# Substitutions in a minibinder against a bacterial TrmO family methyltransferase

The binder covered a patch of strands and adjoining loops on a bacterial TrmO family methyltransferase, where exposed tyrosine, isoleucine and threonine side chains lay among charged and polar ones. The 92-residue minibinder met this surface with helices 1 and 4.

Target sequence: MIILKPNGYVYNSIDEPTDDNWNKVTSIIKLDNNFSKEALIGLNEFSHVEIFFHFHKLDDSKICTAARHLRNNKSFPKVDVFAQRGKNRPNKIGAAICKLIKVEDMSLEINGLDAINGTPVLDIKPVFREYQPQNVEQPAWVSELMKDYF

Starting binder sequence: GDGDDDDDDERAQEMMFAFHDEMMSEAMEEFAARNPNASREDVHRALRREYRAFKRRRGVDGDDDSEAENSLFDRFFVVLYEYYQRIVEKNQ

The predicted pose of the binder on its target:
């Protein structure tokens, strides 16, 4: 059994799920009071951070356990949970690379986090250039799926 | 920092996060109705007044114009103003 505890919570303007315009969303992540103010030392030197978060409002009955057409639309291919990034997944873990705007006190201000207000944060990592692949290829359906998302 | 500054900063942050929670849960709709078609500057002033009133209801001393207090509010104003705009846009 693996137990994950939130490191903090998301504060933003998005009170319900949306599929659009995440590049326009500013979020503040407040670290749990269990951390010291030194927990974020050094993070300001990075332009981007990766945020791991939990889809905490997802009902377990909605978890995808078999390959399905994306958005229940037969014009999209039938894929299973690991070939997609949707929230209906076994451990409900989301991940987003976000622009880091500012680190102050026990919080950080970021742009582009596709998580709603109140979302628990599971981990924060700086983005290293060496982890970023070059010349990424993807199926054409991903481009259609994502066209208005950011 | 010393211990007093750290405690004041933590308490100020908790108050600001609590204010954000109140605005997100129910109060922004009423605020937007009282402040239709307001400029960003007018919204900033009005929300700051709301925050001061929120603190008073919780027994916290009045306004503090320190650079740190202003910076904290302005950071959250970005988020609150985005929400205000979404509410105004939804009501159109």
């Amino acid at each position: 059994m693996i137990i994950l505890k939130p490191n903090g919570y998301v504060y933003n303007s998005i009170d319900e799920p949306t599929d659009d315009n995440w590049n326009k969303v500013t979020s503040i992540i407040k670290l749990d009071n269990n951390f010291s103010k030194e927990a974020l030392i050094g993070l300001n030197e990075f332009s981007h951070v990766e945020i791991f978060f939990h889809f905490h409002k997802l009902d377990d009955s909605k978890i995808c356990t078999a390959a399905r057409h994306l958005r229940n639309n037969k014009s999209f291919p039938k894929v299973d949970v690991f070939a997609q990034r949707g929230k209906n997944r076994p451990n409900k873990i989301g991940a987003a690379i976000c622009k880091l705007i500012k680190v102050e006190d026990m919080s950080l201000e970021i742009n582009g986090l596709d998580a709603i207000n109140g979302t628990p944060v599971l981990d924060i990592k700086p983005v290293f250039r060496e982890y970023q692949p070059q010349n990424v290829e993807q199926p054409a359906w991903v481009s259609e799926l994502m066209k208005d998302y950011f | 920092g010393d211990g007093d500054d750290d405690d004041d900063d933590e308490r100020a942050q908790e108050m600001m996060f609590a204010f954000h929670d109140e605005m997100m849960s129910e109060a922004m709709e009423e605020f937007a109705a009282r402040n239709p078609n307001a400029s960003r500057e007018d919204v900033h002033r009005a929300l700051r007044r709301e925050y001061r009133a929120f603190k008073r209801r919780r027994g916290v001393d009045g306004d503090d114009d320190s650079e740190a207090e202003n910076s904290l509010f302005d950071r959250f104003f970005v988020v609150l103003y985005e929400y205000y705009q979404r509410i105004v846009e939804k009501n159109q």

All structures, and the effects derived by comparing them, were computed rather than measured. Each variant was made from and compared with the best design so far, termed the parent. All substitutions were in the binder.

(1) Glutamate 14 to histidine (helix 1) was paired with arginine 86 to glutamate (helix 4). Glu14 had formed a salt bridge with target Lys30 and a hydrogen bond with Asn33, while Arg86 lay against target Ser13 and Ile14. When the pair was introduced, predicted binding was weakened. The variant could not be placed reliably, so its contacts offered no explanation.

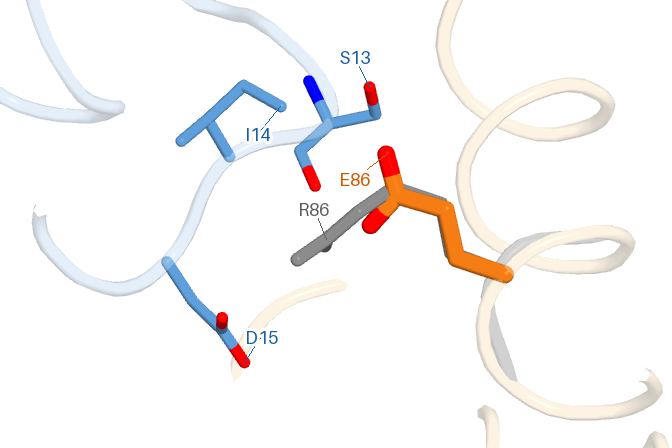
Arginine 86 to glutamate, overlaid on the parent's pose, with the old side chain gray, the new one orange and target Ser13, Ile14 and Asp15 blue. Here and below, any dashes link polar atoms that lie close in one sampled model; the text counts only contacts that most of the models share.

(2) Glutamate 10 to glutamine altered a helix 1 residue that grazed target Asn33. The change did not appreciably alter predicted affinity. Gln10 kept the same marginal contact, suggesting that charge mattered little here.

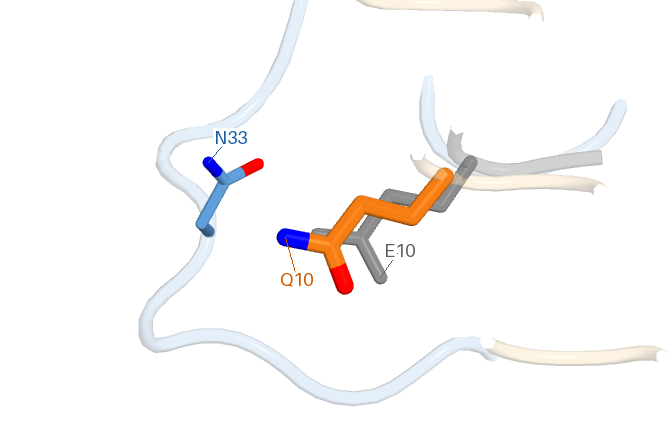
Glutamate 10 to glutamine, beside target Asn33.

(3) Glutamine 13 to serine shortened a helix 1 side chain hydrogen-bonded to target Asp105. This made little difference to modelled binding. Ser13 had no stable target contact, so the bond appeared dispensable.

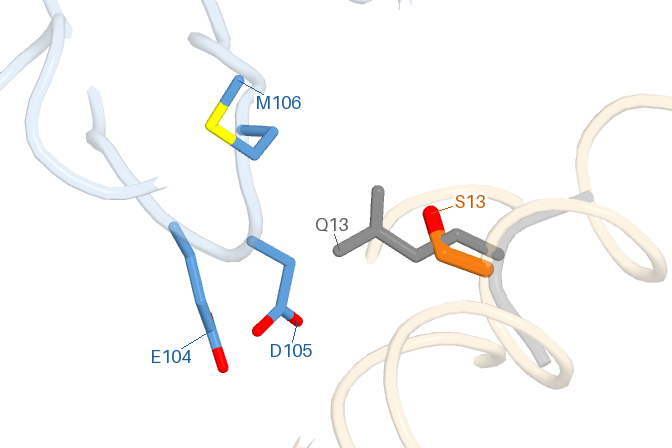
Glutamine 13 to serine, with target Glu104, Asp105 and Met106.

(4) Aspartate 6 to lysine and aspartate 21 to asparagine both lay in helix 1. Asp6 had paired with target Lys37, and Asp21 had brushed target Tyr11. The combination was predicted to be neutral for binding. Lys6 lost the salt bridge and Asn21 only skimmed target Tyr11 and Asn117, although contacts gained by helix 4 may have compensated.

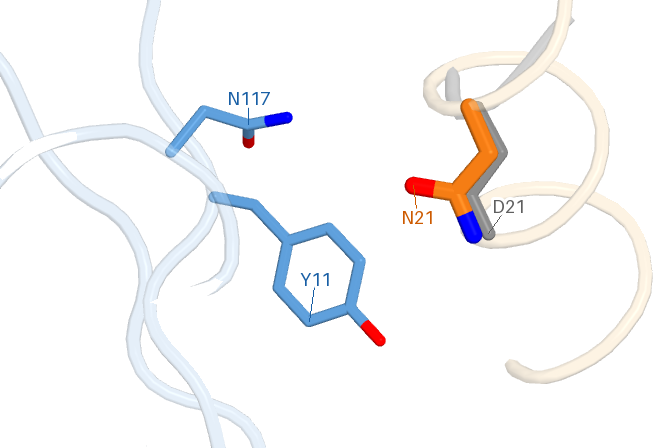
Aspartate 21 to asparagine, with target Tyr11 and Asn117.

(5) Aspartate 65 to glutamate lengthened a loop residue without lasting target contact. When it was introduced, predicted binding was essentially unchanged. Glu65 likewise found no partner.

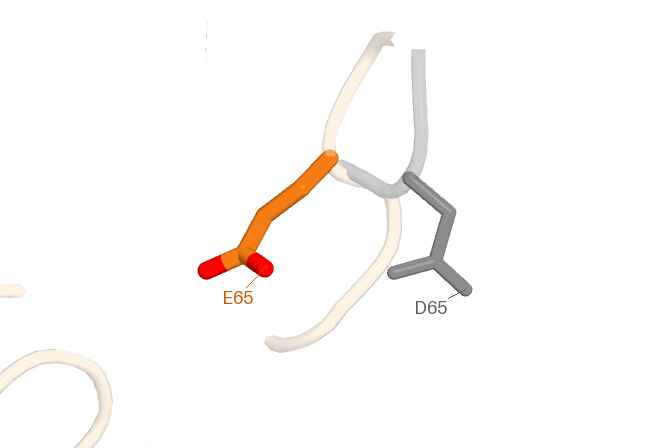
Aspartate 65 to glutamate, with no target residue near enough to draw.

(6) Glutamate 10 to leucine replaced the acid at the fringe of target Asn33 with a hydrocarbon. The change left computed affinity about the same. Leu10 also scarcely reached Asn33, probably burying too little surface to matter.

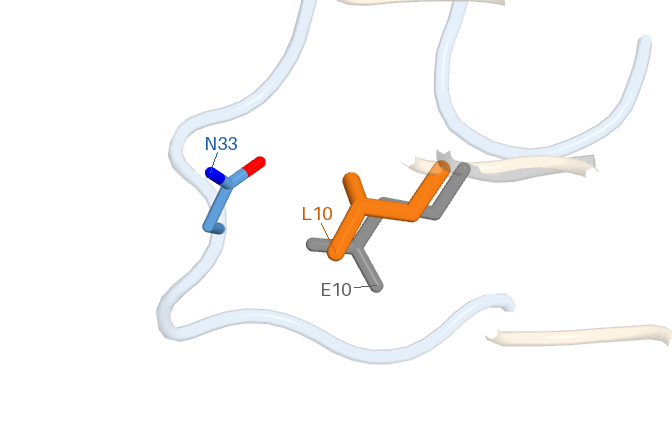
Glutamate 10 to leucine, beside target Asn33.

(7) Alanine 68 to phenylalanine and tyrosine 83 to arginine were combined in helix 4. Ala68 had made no stable contact, whereas Tyr83 rested on target Ser13 and hydrogen-bonded to Asp15. The pair helped predicted binding, and this variant became the parent. Phe68 lay against target Asp105, while Arg83 formed a salt bridge with target Asp15 and a hydrogen bond to the Ser13 backbone. The added packing, the charge pairing or both presumably outweighed several contacts lost from helix 1.

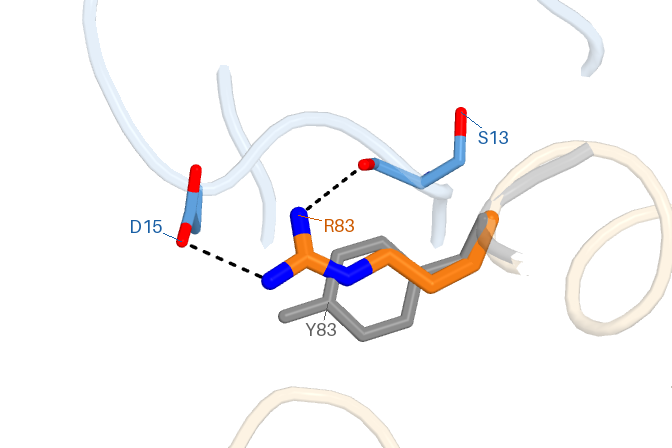
Tyrosine 83 to arginine, with target Ser13 and Asp15.

(8) Valine 78 to tyrosine enlarged a helix 4 residue seated on target Thr26. The prediction was a large loss for binding. No reliable arrangement of the complex emerged; possibly the ring was too bulky for the site.

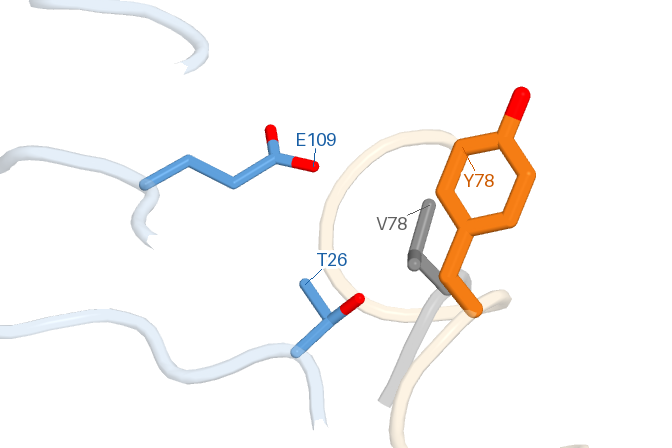
Valine 78 to tyrosine, with target Thr26 and Glu109.

(9) Aspartate 9 to asparagine (helix 1) accompanied phenylalanine 76 to valine (helix 4). In the parent, Asp9 had no persistent contact, and Phe76 pressed against target Tyr11 and Ile28. When both were introduced, predicted binding improved, and both were carried forward. Asn9 remained free and Val76 only brushed target Ile28, but binder Phe17 regained its packing against that isoleucine. The smaller residue may have let the helices settle, although neither substitution was tested alone.

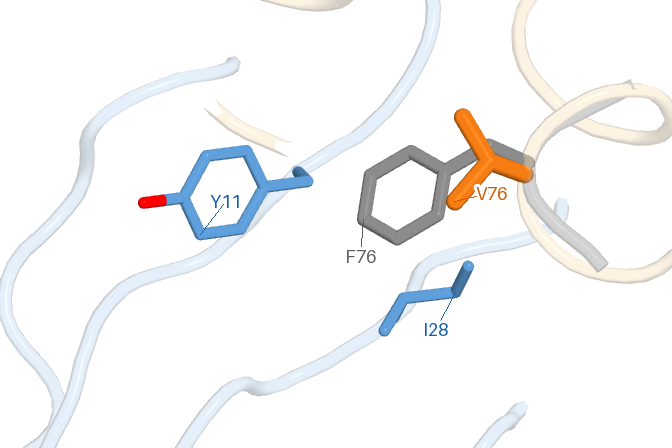
Phenylalanine 76 to valine, with target Tyr11 and Ile28.

(10) Glutamate 29 to arginine reversed a helix 2 charge that had no regular target partner. The change did not materially alter predicted affinity. Arg29 also stayed out of the interface, which probably explained the tolerance.

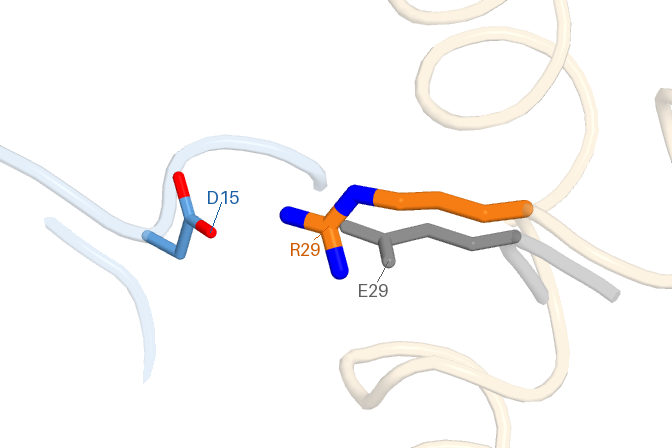
Glutamate 29 to arginine, with target Asp15.

(11) Glutamine 13 to glutamate was combined with methionine 24 to arginine in helix 1. Gln13 had lightly touched target Lys30, Asp105 and Met106, while Met24 lay across target Ser13, Asp15 and Asn117. The pair hurt modelled binding severely. Glu13 and Arg24 formed salt bridges with target Lys30 and Asp15, respectively, but Arg24 approached the like-charged target Lys57, and binder His20 lost its bond to the target Asn12 backbone. Lost packing and repulsion may have outweighed the new ion pairs.

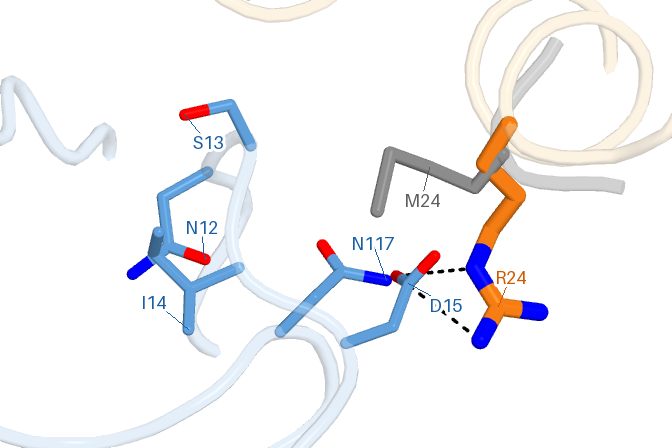
Methionine 24 to arginine, with target Ser13, Asp15 and Asn117.

(12) Aspartate 21 to methionine was paired with methionine 24 to valine. Asp21 had just reached target Tyr11, and Met24 had covered target Ser13, Asp15 and Asn117. The computed result was a large loss for binding. Met21 gained packing against target Tyr11, Asn117 and Gly118, but Val24 retained only Asn117, and binder Arg83 lost its bond to the target Ser13 backbone. Valine was perhaps too short to replace methionine.

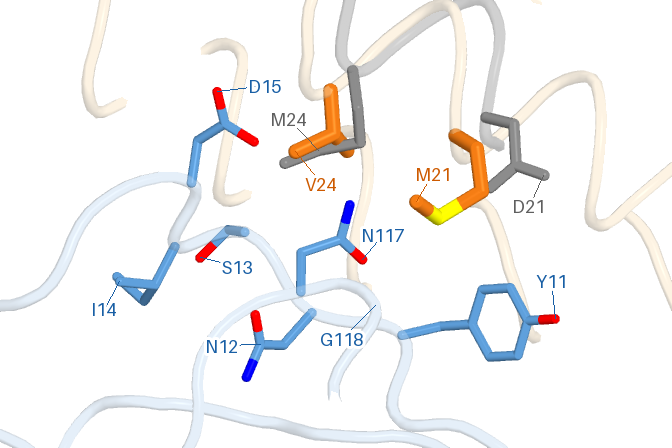
Methionine 24 to valine and aspartate 21 to methionine, with target Tyr11, Ser13, Asp15, Asn117 and Gly118.

(13) Arginine 75 to histidine and arginine 86 to tyrosine both lay in helix 4. Arg75 had bonded to target Glu104 and Ser107, close to Lys102, while Arg86 had contacted target Ser13 and Ile14. When they were introduced, predicted binding was greatly weakened. The binder's placement was uncertain, and the loss could not be assigned to either substitution.

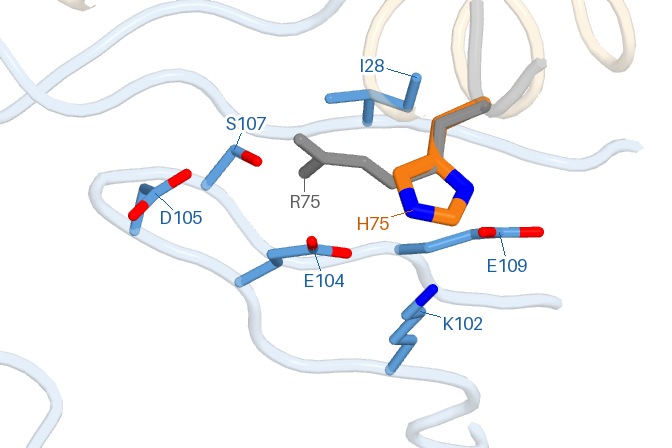
Arginine 75 to histidine, overlaid on the parent's pose, with target Lys102, Glu104 and Ser107.

(14) Aspartate 6 to phenylalanine accompanied phenylalanine 17 to methionine in helix 1. Asp6 had paired with target Lys37, and Phe17 had spanned target Tyr11, Ile28 and Lys30. The changes decreased predicted affinity. Phe6 made no stable contact, and Met17 kept only target Tyr11. Because variant 4 had tolerated losing the Asp6 salt bridge, removal of the broad ring at position 17 was the likelier cause.

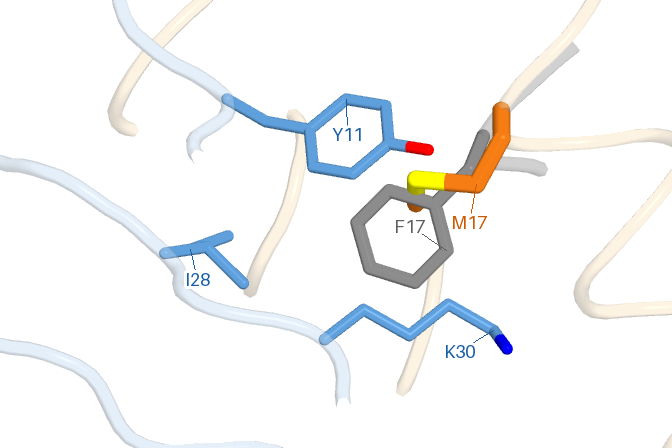
Phenylalanine 17 to methionine, with target Tyr11, Ile28 and Lys30.

(15) Glutamine 13 to serine and glutamate 14 to aspartate shortened neighbouring helix 1 residues. In the parent, Gln13 made only glancing contacts, and Glu14 hydrogen-bonded to target Asn33. The pair helped predicted binding and was retained. Ser13 grazed target Lys30, while Asp14 kept the hydrogen bond and added a salt bridge to that lysine. Ser13 alone had been neutral in an earlier parent, so a better-placed carboxylate was the plausible, though unproven, explanation.

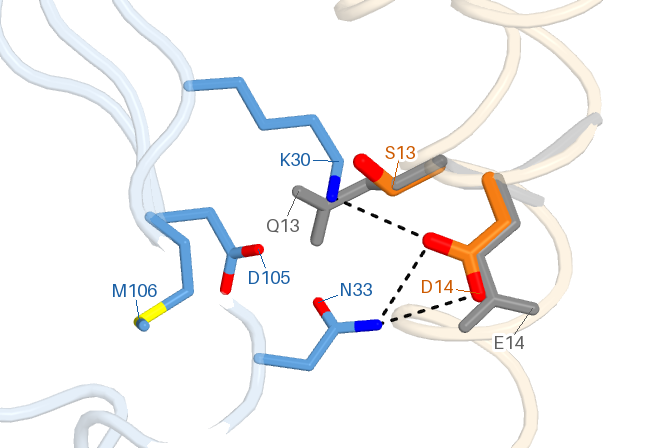
Glutamate 14 to aspartate and glutamine 13 to serine, with target Lys30, Asn33, Asp105 and Met106.

(16) Methionine 24 to glutamine was combined with valine 76 to phenylalanine. Met24 had rested on target Ser13, Asp15 and Asn117, and Val76 had skimmed target Ile28. This amounted to a large predicted loss for binding. Gln24 made only a hydrogen bond to target Asn117, Phe76 pressed on target Ile28, and the binder lost bonds to target Asn33 and the Ser13 backbone. Reduced nonpolar packing at position 24 and restored bulk at 76 may both have contributed.

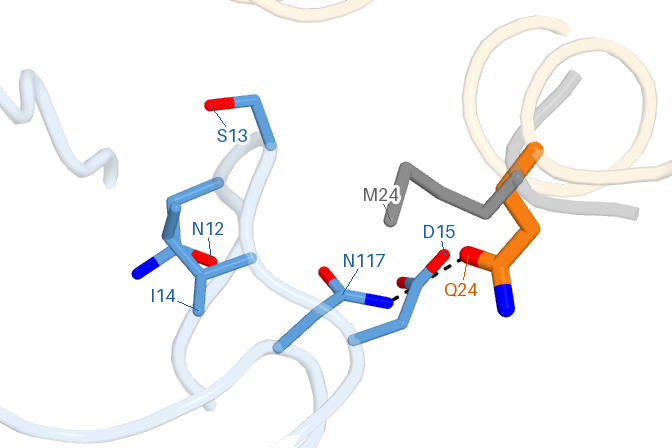
Methionine 24 to glutamine, with target Ser13, Asp15 and Asn117.

(17) Valine 78 to arginine replaced the compact side chain on target Thr26 with a long, charged one. When it was introduced, modelled binding was sharply weakened. Arg78 formed a salt bridge with target Glu109 but left Thr26. Together with variant 8, this suggested that the site favored a small, closely fitting residue.

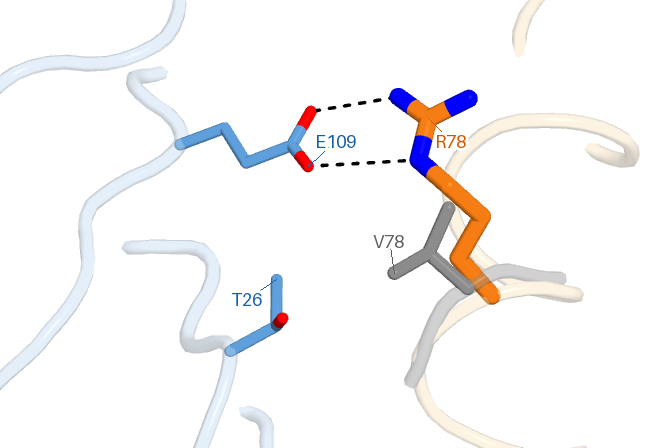
Valine 78 to arginine, with target Thr26 and Glu109.

(18) Arginine 75 to methionine replaced a residue that, in this parent, paired with target Glu109 and lay against target Lys102. The change increased predicted affinity and was kept. Met75 nestled against target Ile28, Lys102, Glu104 and Glu109. Its flexible, neutral side chain probably relieved repulsion from the lysine while covering nonpolar surface.

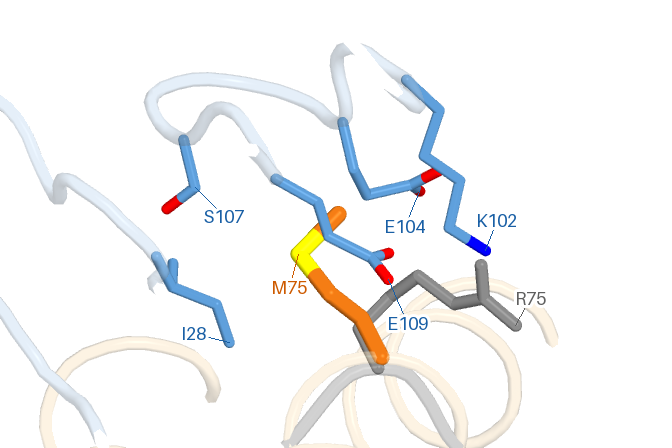
Arginine 75 to methionine, with target Ile28, Lys102, Glu104 and Glu109.

Variant 18 was the best design overall and was predicted to bind far better than the start, with a confidently modelled interface. It carried Asn9, Ser13, Asp14, Phe68, Met75, Val76 and Arg83.

Final binder sequence: GDGDDDDDNERASDMMFAFHDEMMSEAMEEFAARNPNASREDVHRALRREYRAFKRRRGVDGDDDSEFENSLFDMVFVVLYERYQRIVEKNQ

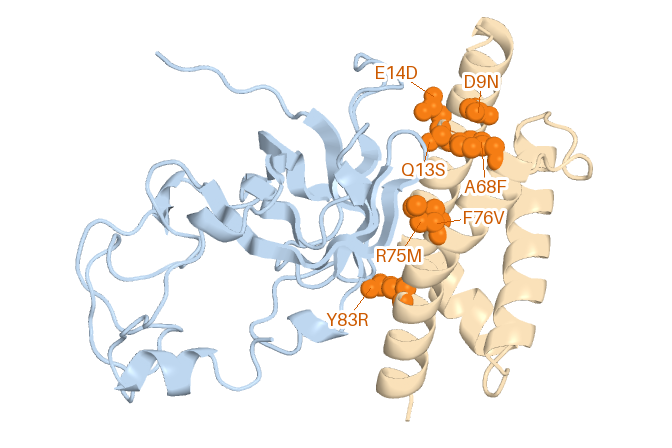
The final complex, with the target pale blue, the binder pale orange and side chains differing from the start as orange spheres.

The predictions favored a nonpolar centre, with binder Phe17, Met75, Val76 and Val79 gathered around target Ile28. They pointed to an aromatic ring at position 17, a flexible uncharged chain at 75, and compact residues at 76 and, against target Thr26, at 78. Methionine appeared preferred at 24, against target Ser13 and Asn117, although its replacements always came with a second substitution.

Around this centre, the favored design matched polar partners: binder Asp14 with target Lys30 and Asn33, binder Arg83 with target Ser13 and Asp15, and binder Arg86 with target Ser13. Binder His20 and Glu82, never varied, hydrogen-bonded to target Asn12 and Thr26, respectively, while positions 10, 29 and 65 tolerated the changes tried. The predictions disfavored large residues at 78, variants lacking Phe17, Met24 or Arg86, and salt bridges gained at the expense of close packing.